# Mutating an antibody Fv against an McjB-family protein

An arginine stood out on the target's surface, met in the starting model by acidic and aromatic side chains from both chains of an antibody Fv. Nearby lay a patch of methionine and phenylalanine and a run of glutamates. The target was a microcin J25-processing protein McjB C-terminal domain-containing protein from Pseudomonadota, or possibly one domain of it.

Target sequence: MDIERVILAAKLGRARKDAQVDTCSVFAAALYDLLSERGIHRTIVTAVKKGFQAWAHSVIEVEGRYYDSLGEFSAAIYRDRARIHPSVSLDIAYVPDSRDDCYEEEFVEMYNFYLKMLTKAAV

Starting binder: VH: EVQLVQSGAEVKKPGESLKISCKGSGYTLRNPWIGWVRQMPGKGLEWMGIIYIGDSDTRYSPSFQGQVTISADKSITTAYLQWSSLKASDTAMYYCARESFLKGLKYWGQGTLVTVSS VL: DIVMTQTPLSSPVTLGQPASISCRSSQSLVDEDDHNLLSWLQQRPGQPPRLLIYDAIDRVSGVPDRFSGSGAGTDFTLKISRVEAEDVGVYYCMQSLEEPYTFGGGTKVEIK

Predicted starting complex, target first:
């Protein structure tokens, strides 16, 4: 399965922006379950940017590559998305993670939506 | 529990400016899509536009483009609806609503009544 | 703009009897993902609107099962199987397929 093609083909509408920030763990949980049903080895990980303006972001790791709601994710891809000048140091580490907040009532409908759209795109 | 709390009722004269607010609380989603809906006295509902709190991506109904300004303050999870010069025809109830993943309007503010009369 | 036409304008109903509200759109509300981007809203007297149904047929959590949505494409129906006193208000359909989102004119449900 071409994981990036499936992510980009999924009709997420405005929820794609949500999955970049507040619901990244919910999107990752849905992608994890899609890949599980297809027998694809995967891990939920947290991408951690250290240093000035640190952040954390949930992604899916498959065979050394990382994915989020915009497709493949890497330090180089993030640098381009965020328009970070080439001279600025960018330190991103990946740590195993598991998030249970996708099971709260507010997010259950969103999880079901992400899984549905990813499943449709994977046919 | 998700809540949208709007600023209080306003009584204004034609030509005055006004900015009303819609503050989100009680949720883990920090960057909602907040829409504005007008209801003129005794009339139905009209979608005015929508804003993404996270980056202020703003879209207007053509009927309201250039008539109002929709803006946001991400730091306090608040959306605004603003007029530079009110008209008597702006007398209405104004609701904010949070758009859900299927573009439904699931969470609604209590409304802000704006009365514009000379 | 997509025009939404609601009928009837007023639906006086005896308590415990069914009510049926029709909504017709000027074009199909089916998106590229086969969703019918049609919502049903309830506005009780003096209250903000409340989402009852999304995607034409799906009830929001906590909405009583006496409310049901049906239809697809351009023709949609909201049914209340047994009208209760708390169901008094104005009901709106709304399309969210394309901007600007547009509403039906409303149907007033009242007890006769």
């Amino acid at each position: 399965m071409d994981i990036e093609r499936v992510i980009l083909a999924a009709k997420l509408g405005r929820a794609r922006k949500d999955a970049q920030v507040d619901t990244c763990s919910v999107f990752a949980a849905a992608l994890y379950d899609l890949l599980s049903e297809r027998g694809i080895h995967r891990t939920i990980v947290t991408a951690v940017k250290k240093g000035f303006q640190a952040w954390a972001h949930s992604v899916i790791e498959v065979e050394g590559r990382y994915y989020d709601s915009l497709g493949e994710f890497s330090a180089a891809i993030y640098r381009d998305r965020a328009r970070i000048h080439p001279s600025v140091s960018l330190d991103i580490a990946y740590v195993p993670d598991s998030r249970d907040d996708c099971y709260e009532e507010e997010f259950v409908e969103m999880y079901n939506f992400y899984l549905k759209m990813l499943t449709k795109a994977a046919v | 529990e998700v809540q949208l709390v709007q600023s209080g009722a306003e009584v204004k004269k034609p030509g005055e400016s006004l900015k009303i607010s819609c503050k989100g609380s009680g949720y883990t989603l920090r960057n909602p899509w907040i829409g504005w809906v007008r209801q003129m006295p005794g009339k139905g509902l009209e979608w005015m536009g929508i804003i993404y709190i996270g980056d202020s991506d703003t879209r207007y109904s053509p009927s309201f483009q250039g008539q109002v300004t929709i803006s946001a303050d991400k730091s306090i999870t608040t959306a605004y609806l603003q007029w530079s010069s009110l008209k008597a025809s702006d007398t209405a109830m104004y609701y904010c609503a949070r758009e859900s993943f299927l573009k439904g309007l699931k969470y609604w503010g209590q409304g802000t009544l704006v009365t514009v009369s000379s | 703009d997509i025009v939404m036409t609601q009928t009837p304008l007023s639906s006086p109903v005896t308590l415990g009897q069914p009510a049926s509200i029709s909504c017709r759109s000027s074009q199909s509300l089916v998106d590229e993902d086969d969703h019918n981007l049609l919502s049903w809203l309830q506005q009780r007297p003096g209250q903000p609107p409340r989402l009852l149904i999304y995607d034409a047929i799906d009830r929001v959590s906590g909405v009583p099962d006496r409310f049901s949505g049906s239809g697809a494409g351009t023709d949609f129906t909201l049914k209340i199987s047994r009208v209760e006193a708390e169901d008094v208000g104005v009901y709106y359909c709304m399309q969210s397929l394309e901007e600007p989102y547009t509403f039906g004119g409303g149907t007033k449900v009242e007890i006769k």

Every structure and binding change described here was computed, not measured. Binder residues carry H: for the heavy chain or L: for the light chain, and target residues, such as that arginine, Arg14, have no prefix. Numbering is sequential along each chain and follows no antibody scheme.

## H:Leucine 29 to serine and L:leucine 37 to tyrosine

This variant was predicted to engage the target less strongly than the starting design did. H:Leu29 had rested against Asp22, while L:Leu37 had no steady partner. Serine removed nonpolar surface and tyrosine added bulk, but the complex could not be modelled with confidence, so neither mutation could be blamed from this design alone.

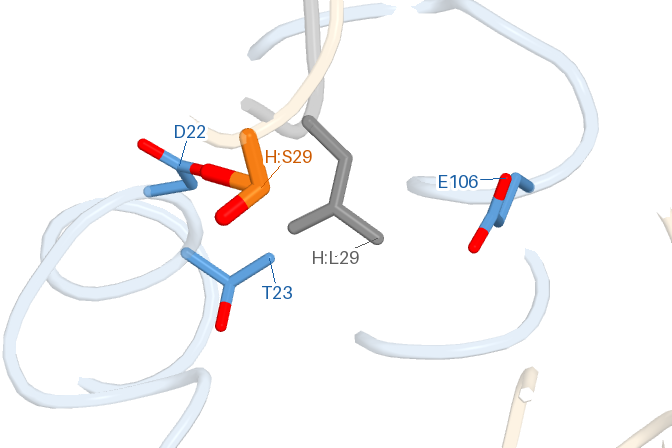
H:Leucine 29 to serine beside Asp22, Thr23 and Glu106, with the old side chain gray, the new one orange and target residues blue. Dashes in these pictures mark polar contacts in a single prediction; the description keeps to bonds found in a majority of the models.

## H:Phenylalanine 101 to methionine and L:aspartate 33 to threonine

With these mutations applied, binding was expected to be reduced. H:Phe101 in CDR-H3 had lain against Glu109, Met110 and Phe113, and L:Asp33 in CDR-L1 against Lys11. Losing a rigid ring at the nonpolar patch, or a negative charge beside a lysine, could have been costly, but no dependable pose emerged to distinguish them.

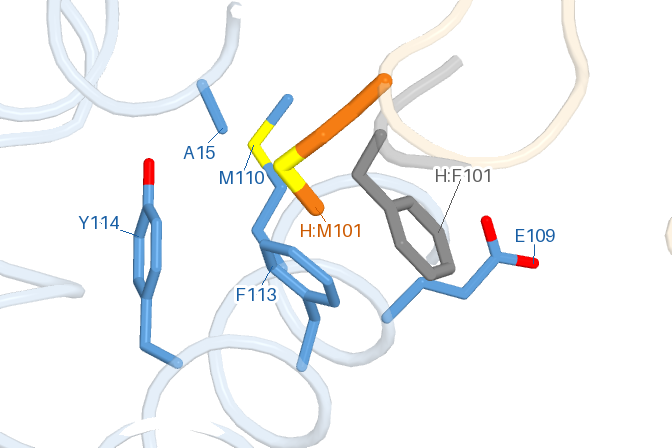
H:Phenylalanine 101 to methionine, with Ala15, Glu109, Met110, Phe113 and Tyr114.

## L:Leucine 37 to tyrosine

On its own, this mutation left predicted affinity about the same. Neither side chain touched the target steadily, yet the pose shifted. H:Lys103 replaced H:Lys106 as the salt-bridge partner of Glu109, L:Glu32 gained a backbone hydrogen bond to Lys120, and H:Leu102 left Phe113. The mutation was not kept, but it pointed to H:Ser29 as the likelier liability in the earlier pair.

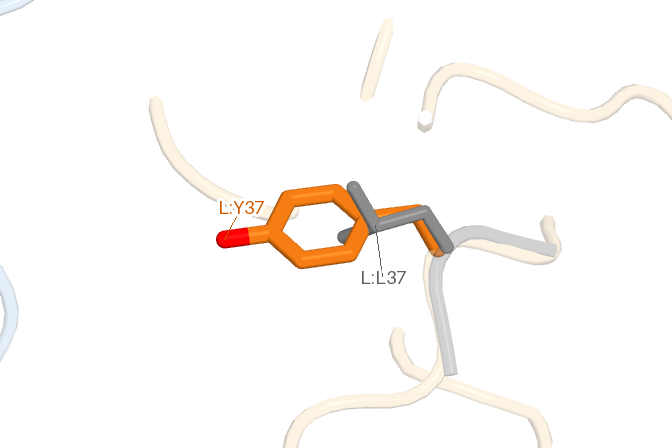
L:Leucine 37 to tyrosine, with the old binder laid onto the new pose and no target residue near enough to draw.

## H:Arginine 59 to tryptophan and L:aspartate 34 to glutamate

In the model, this variant engaged the target less strongly than the running best, still the starting design. H:Arg59 had sat close to the like-charged Arg14, and L:Asp34 had only grazed Lys120. Removing a possible repulsion would ordinarily help, so the old contacts did not explain the loss, and the new pose was too uncertain to interpret.

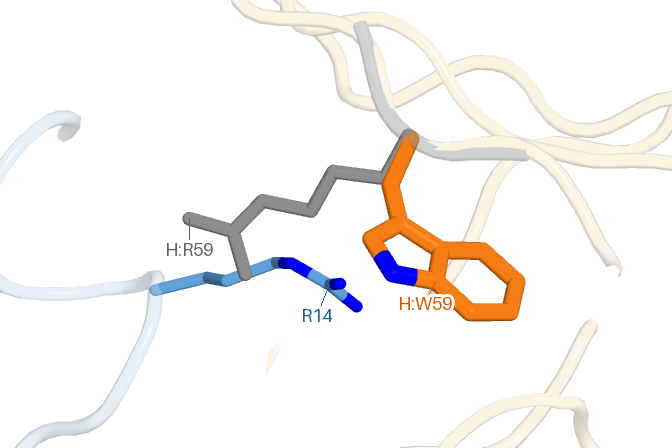
H:Arginine 59 to tryptophan near Arg14, with the variant laid onto the earlier pose.

## H:Tyrosine 52 to phenylalanine and H:phenylalanine 101 to isoleucine

With both applied, predicted binding was roughly maintained. H:Tyr52 had leaned on Lys17, and in a shifted pose H:Phe52 also reached Asp18. H:Ile101 kept Met110 but exchanged Glu109 and Phe113 for Ala15 and Asp18. Elsewhere, H:Trp33 gained a hydrogen bond to the Arg14 backbone, while H:Lys106 lost its salt bridge with Glu109. Gains and losses apparently balanced, and the pair was not carried forward.

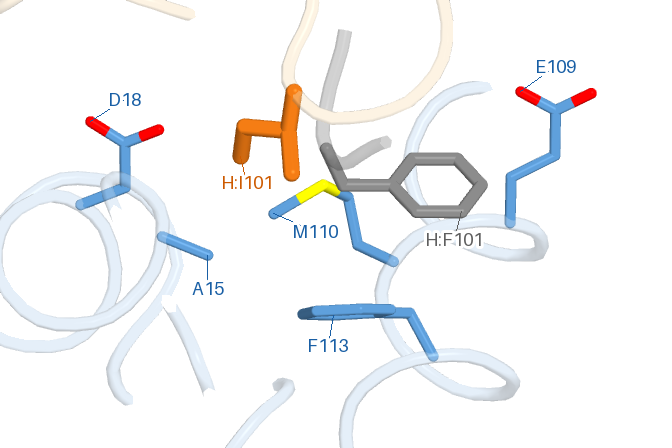
H:Phenylalanine 101 to isoleucine, with Ala15, Asp18, Glu109, Met110 and Phe113.

## H:Threonine 28 to isoleucine and H:arginine 30 to threonine

These CDR-H1 mutations decreased predicted affinity. H:Thr28 had hydrogen-bonded to Glu106 through its side chain and backbone and touched Phe107. H:Arg30 had held Asp22 with a salt bridge and a backbone hydrogen bond. The pair removed a hydroxyl and a positive charge facing acidic residues, a plausible cause, although the variant could not be placed reliably.

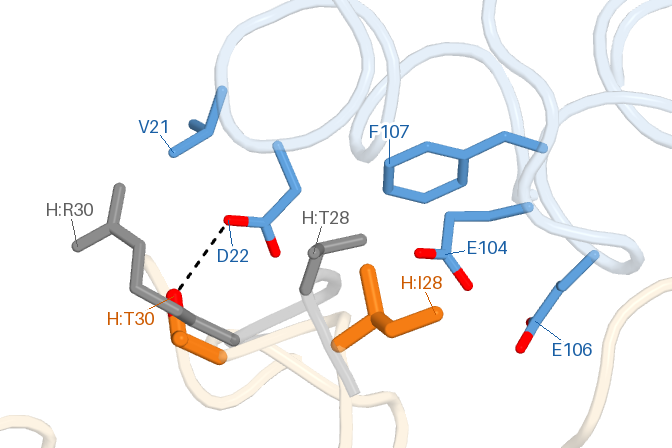
H:Threonine 28 to isoleucine and H:arginine 30 to threonine, with Val21, Asp22, Glu104, Glu106 and Phe107.

## H:Arginine 30 to tyrosine

The H:Tyr30 variant was computed to engage the target less strongly than the running best did. Its pose was also unresolved. Like threonine, tyrosine could not replace the salt bridge to Asp22, which suggested that the starting pose relied on that charge pair.

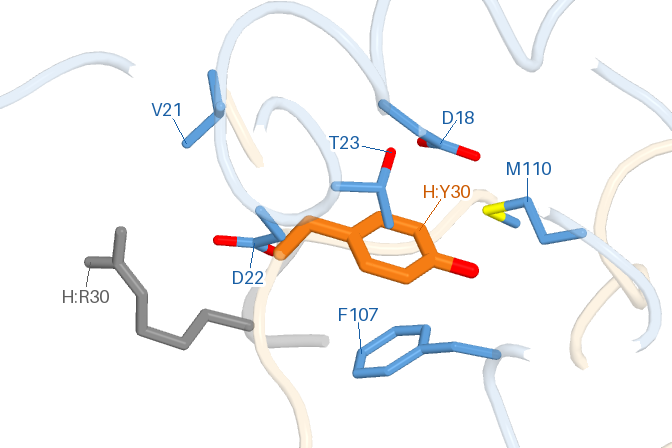
H:Arginine 30 to tyrosine, laid onto the earlier pose, near Asp18, Asp22, Phe107 and Met110.

## H:Tyrosine 52 to asparagine

With this CDR-H2 mutation applied, predicted binding was greatly enhanced, and the design became the running best. The tyrosine's contact with Lys17 disappeared, and asparagine made no steady contact of its own. The gains came in the light chain: L:Leu37 settled against Arg14, L:Ser96 formed a backbone hydrogen bond to it, and L:Asp33 hydrogen-bonded to the Leu12 backbone. Removing the ring may have let the light chain seat more closely. That would fit the lack of gain with phenylalanine here, although that mutation was never tested alone.

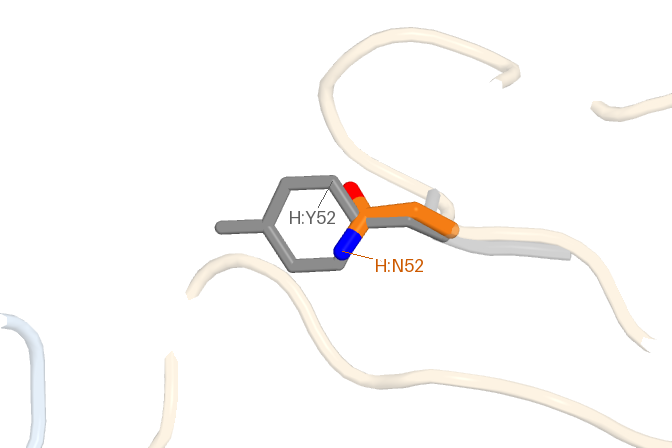
H:Tyrosine 52 to asparagine, with the old binder laid onto the new pose and no target residue near enough to draw.

## H:Serine 100 to asparagine and L:leucine 37 to tyrosine

Added to the H:Asn52 design, this pair did not appreciably alter predicted affinity. H:Asn100 brushed Glu106 and Met110, where serine had made no steady contact. L:Tyr37 stayed against Arg14 and added a hydrogen bond to its backbone, but L:Asp33 lost its bond to Leu12, perhaps cancelling the benefit. The running best was unchanged.

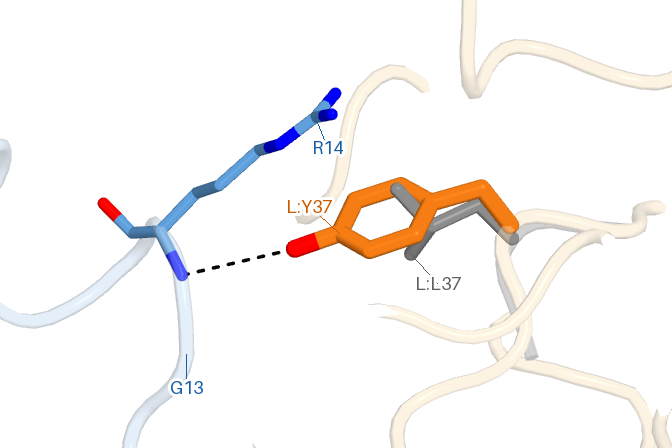
L:Leucine 37 to tyrosine beside Gly13 and Arg14.

## H:Serine 100 to asparagine and H:lysine 103 to valine

This variant was predicted to engage the target more strongly than the running best did, and both mutations were carried forward. Neither old residue had a steady partner. H:Val103 now nestled against Glu109 and Met110, while H:Asn100 only skimmed Asp18 and Met110. H:Phe101 left Phe113 and gained Arg14 and Asp18, and H:Leu29 reached Phe107. A compact nonpolar side chain plausibly suited the methionine surface, but valine was never tested alone, so the credit belonged to the pair.

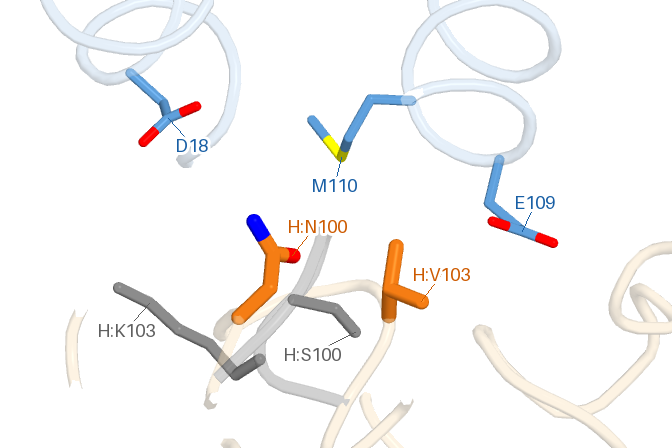
H:Lysine 103 to valine and H:serine 100 to asparagine near Asp18, Glu109 and Met110, with the old binder laid onto the new pose.

## L:Glutamate 32 to histidine and L:valine 60 to arginine

With these applied, binding was expected to be about maintained. L:His32 rested on Gly13 just as glutamate had. L:Val60 had grazed Glu109, and arginine extended that light touch to Glu105 without forming a salt bridge. Bringing an opposite charge nearby was apparently not enough, and neither mutation was kept.

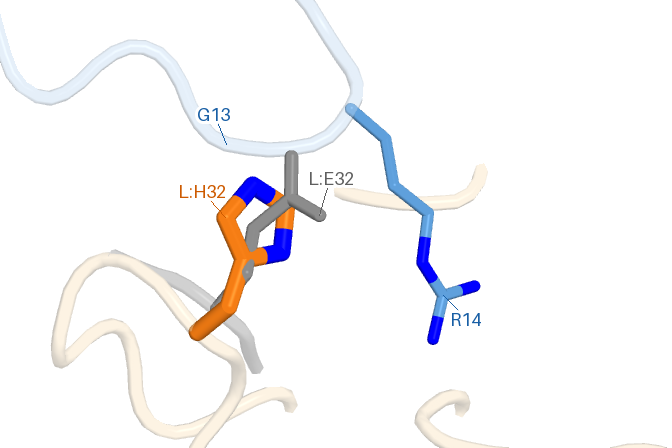
L:Glutamate 32 to histidine beside Gly13 and Arg14.

## L:Histidine 35 to phenylalanine

This CDR-L1 mutation sharply decreased predicted affinity and was dropped. Histidine had hydrogen-bonded to the Lys11 backbone while lying against Phe113 and Met117. Phenylalanine, whose ring has no nitrogen for such a bond, kept only Phe113. The losses spread: L:Asp33 released Leu12, H:Val103 left Met110, and H:Thr28 lost its hydrogen bond to Glu104. The histidine probably anchored the loop where exposed backbone met nonpolar surface.

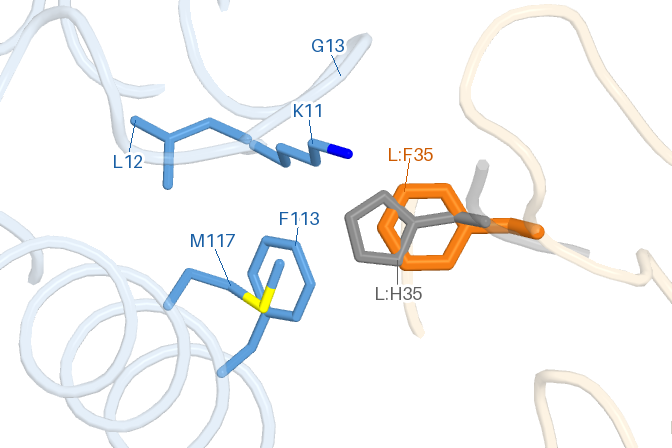
L:Histidine 35 to phenylalanine, with Lys11, Leu12, Gly13, Phe113 and Met117.

## H:Arginine 98 to lysine

The H:Lys98 variant was modelled as engaging the target about as strongly as the running best did, and was not adopted. Lysine preserved the salt bridge with Glu106 but not arginine's packing against it. H:Tyr107 gained a hydrogen bond to the Glu106 backbone, while H:Thr28 and H:Leu29 lost bonds to Glu104 and Glu106, respectively. Charge seemed to matter more here than shape.

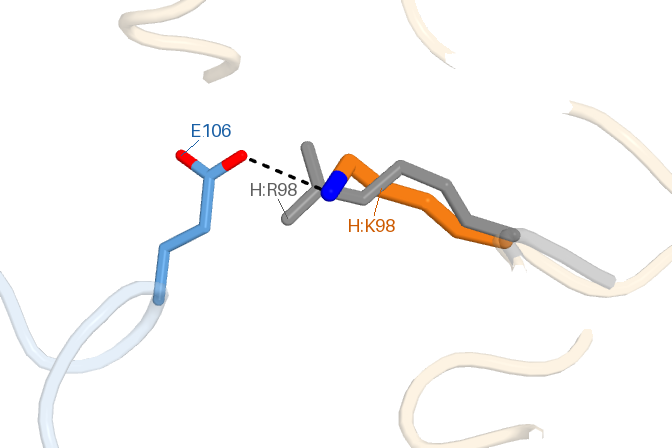
H:Arginine 98 to lysine beside Glu106.

## L:Leucine 97 to isoleucine

With this CDR-L3 mutation applied, predicted binding was essentially maintained. Both residues hydrogen-bonded to Arg14 through their backbone, which probably explained why side-chain branching mattered little. Leucine stayed.

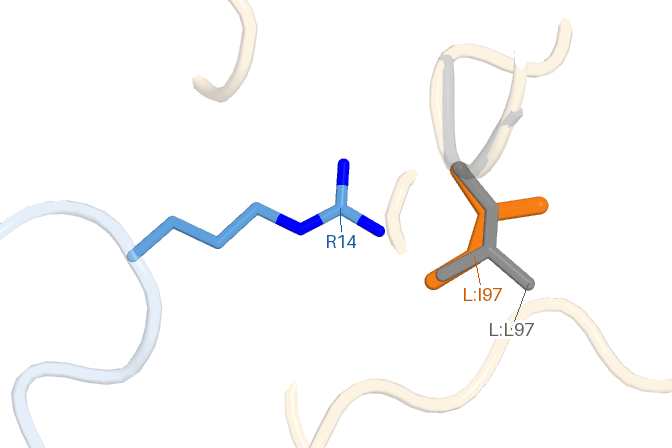
L:Leucine 97 to isoleucine beside Arg14.

## H:Threonine 28 to isoleucine

This mutation made little difference to predicted affinity and was not kept. Isoleucine retained the contacts with Asp101 and Phe107 and the backbone hydrogen bond to Glu106, and it lay against Glu104 where threonine had hydrogen-bonded. This cast further suspicion on H:Thr30 in the earlier pair, although the interface had changed since then.

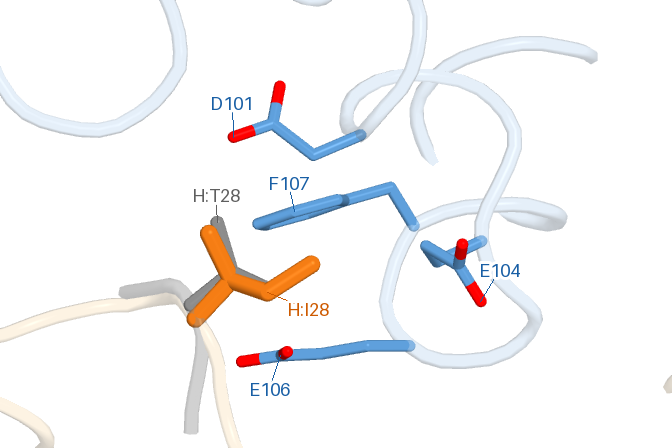
H:Threonine 28 to isoleucine, with Asp101, Glu104, Glu106 and Phe107.

## The overall best design

The best design combined H:tyrosine 52 to asparagine, H:serine 100 to asparagine and H:lysine 103 to valine. Its predicted binding was far better than that of the start, with moderate confidence in the modelled interface.

Final binder: VH: EVQLVQSGAEVKKPGESLKISCKGSGYTLRNPWIGWVRQMPGKGLEWMGIINIGDSDTRYSPSFQGQVTISADKSITTAYLQWSSLKASDTAMYYCARENFLVGLKYWGQGTLVTVSS VL: DIVMTQTPLSSPVTLGQPASISCRSSQSLVDEDDHNLLSWLQQRPGQPPRLLIYDAIDRVSGVPDRFSGSGAGTDFTLKISRVEAEDVGVYYCMQSLEEPYTFGGGTKVEIK

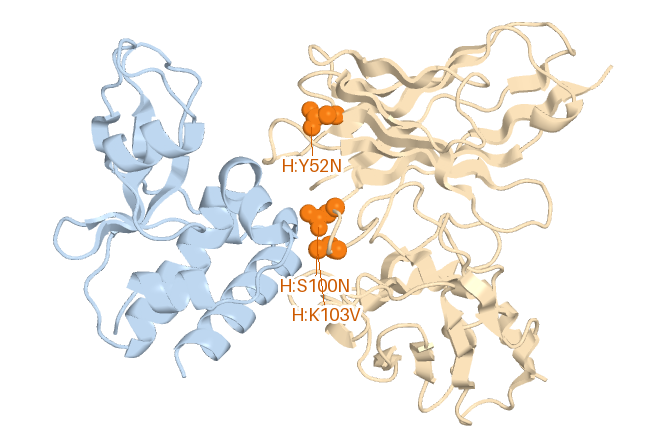
The whole final complex, with the target pale blue, the binder pale orange and the side chains that differ from the start as orange spheres.

## What the target wanted from a binder

From Lys11 to Arg14, the predictions favored hydrogen bonding by the light chain. L:Asp33 and L:His35 bonded to the target backbone, and the backbones of L:Ser96 and L:Leu97 held Arg14. A small polar side chain, H:Asn52, appeared to help this seating indirectly.

Around Met110 and Phe113, they favored the nonpolar H:Leu102 and H:Val103, the latter accompanied by H:Asn100, with H:Phe101 covering Arg14, Ala15 and Asp18. Along the acidic stretch, they favored positive charges placed to form salt bridges: H:Arg98 or lysine at Glu106, and H:Lys106 at Glu105 and Glu109. H:Thr28 and L:Leu97 both tolerated isoleucine.

The predictions argued most strongly against replacing L:His35 with a purely nonpolar ring or restoring H:Tyr52. Designs replacing H:Leu29 or H:Arg30 also fared worse in the starting background, although only H:Leu29 remained in the final interface.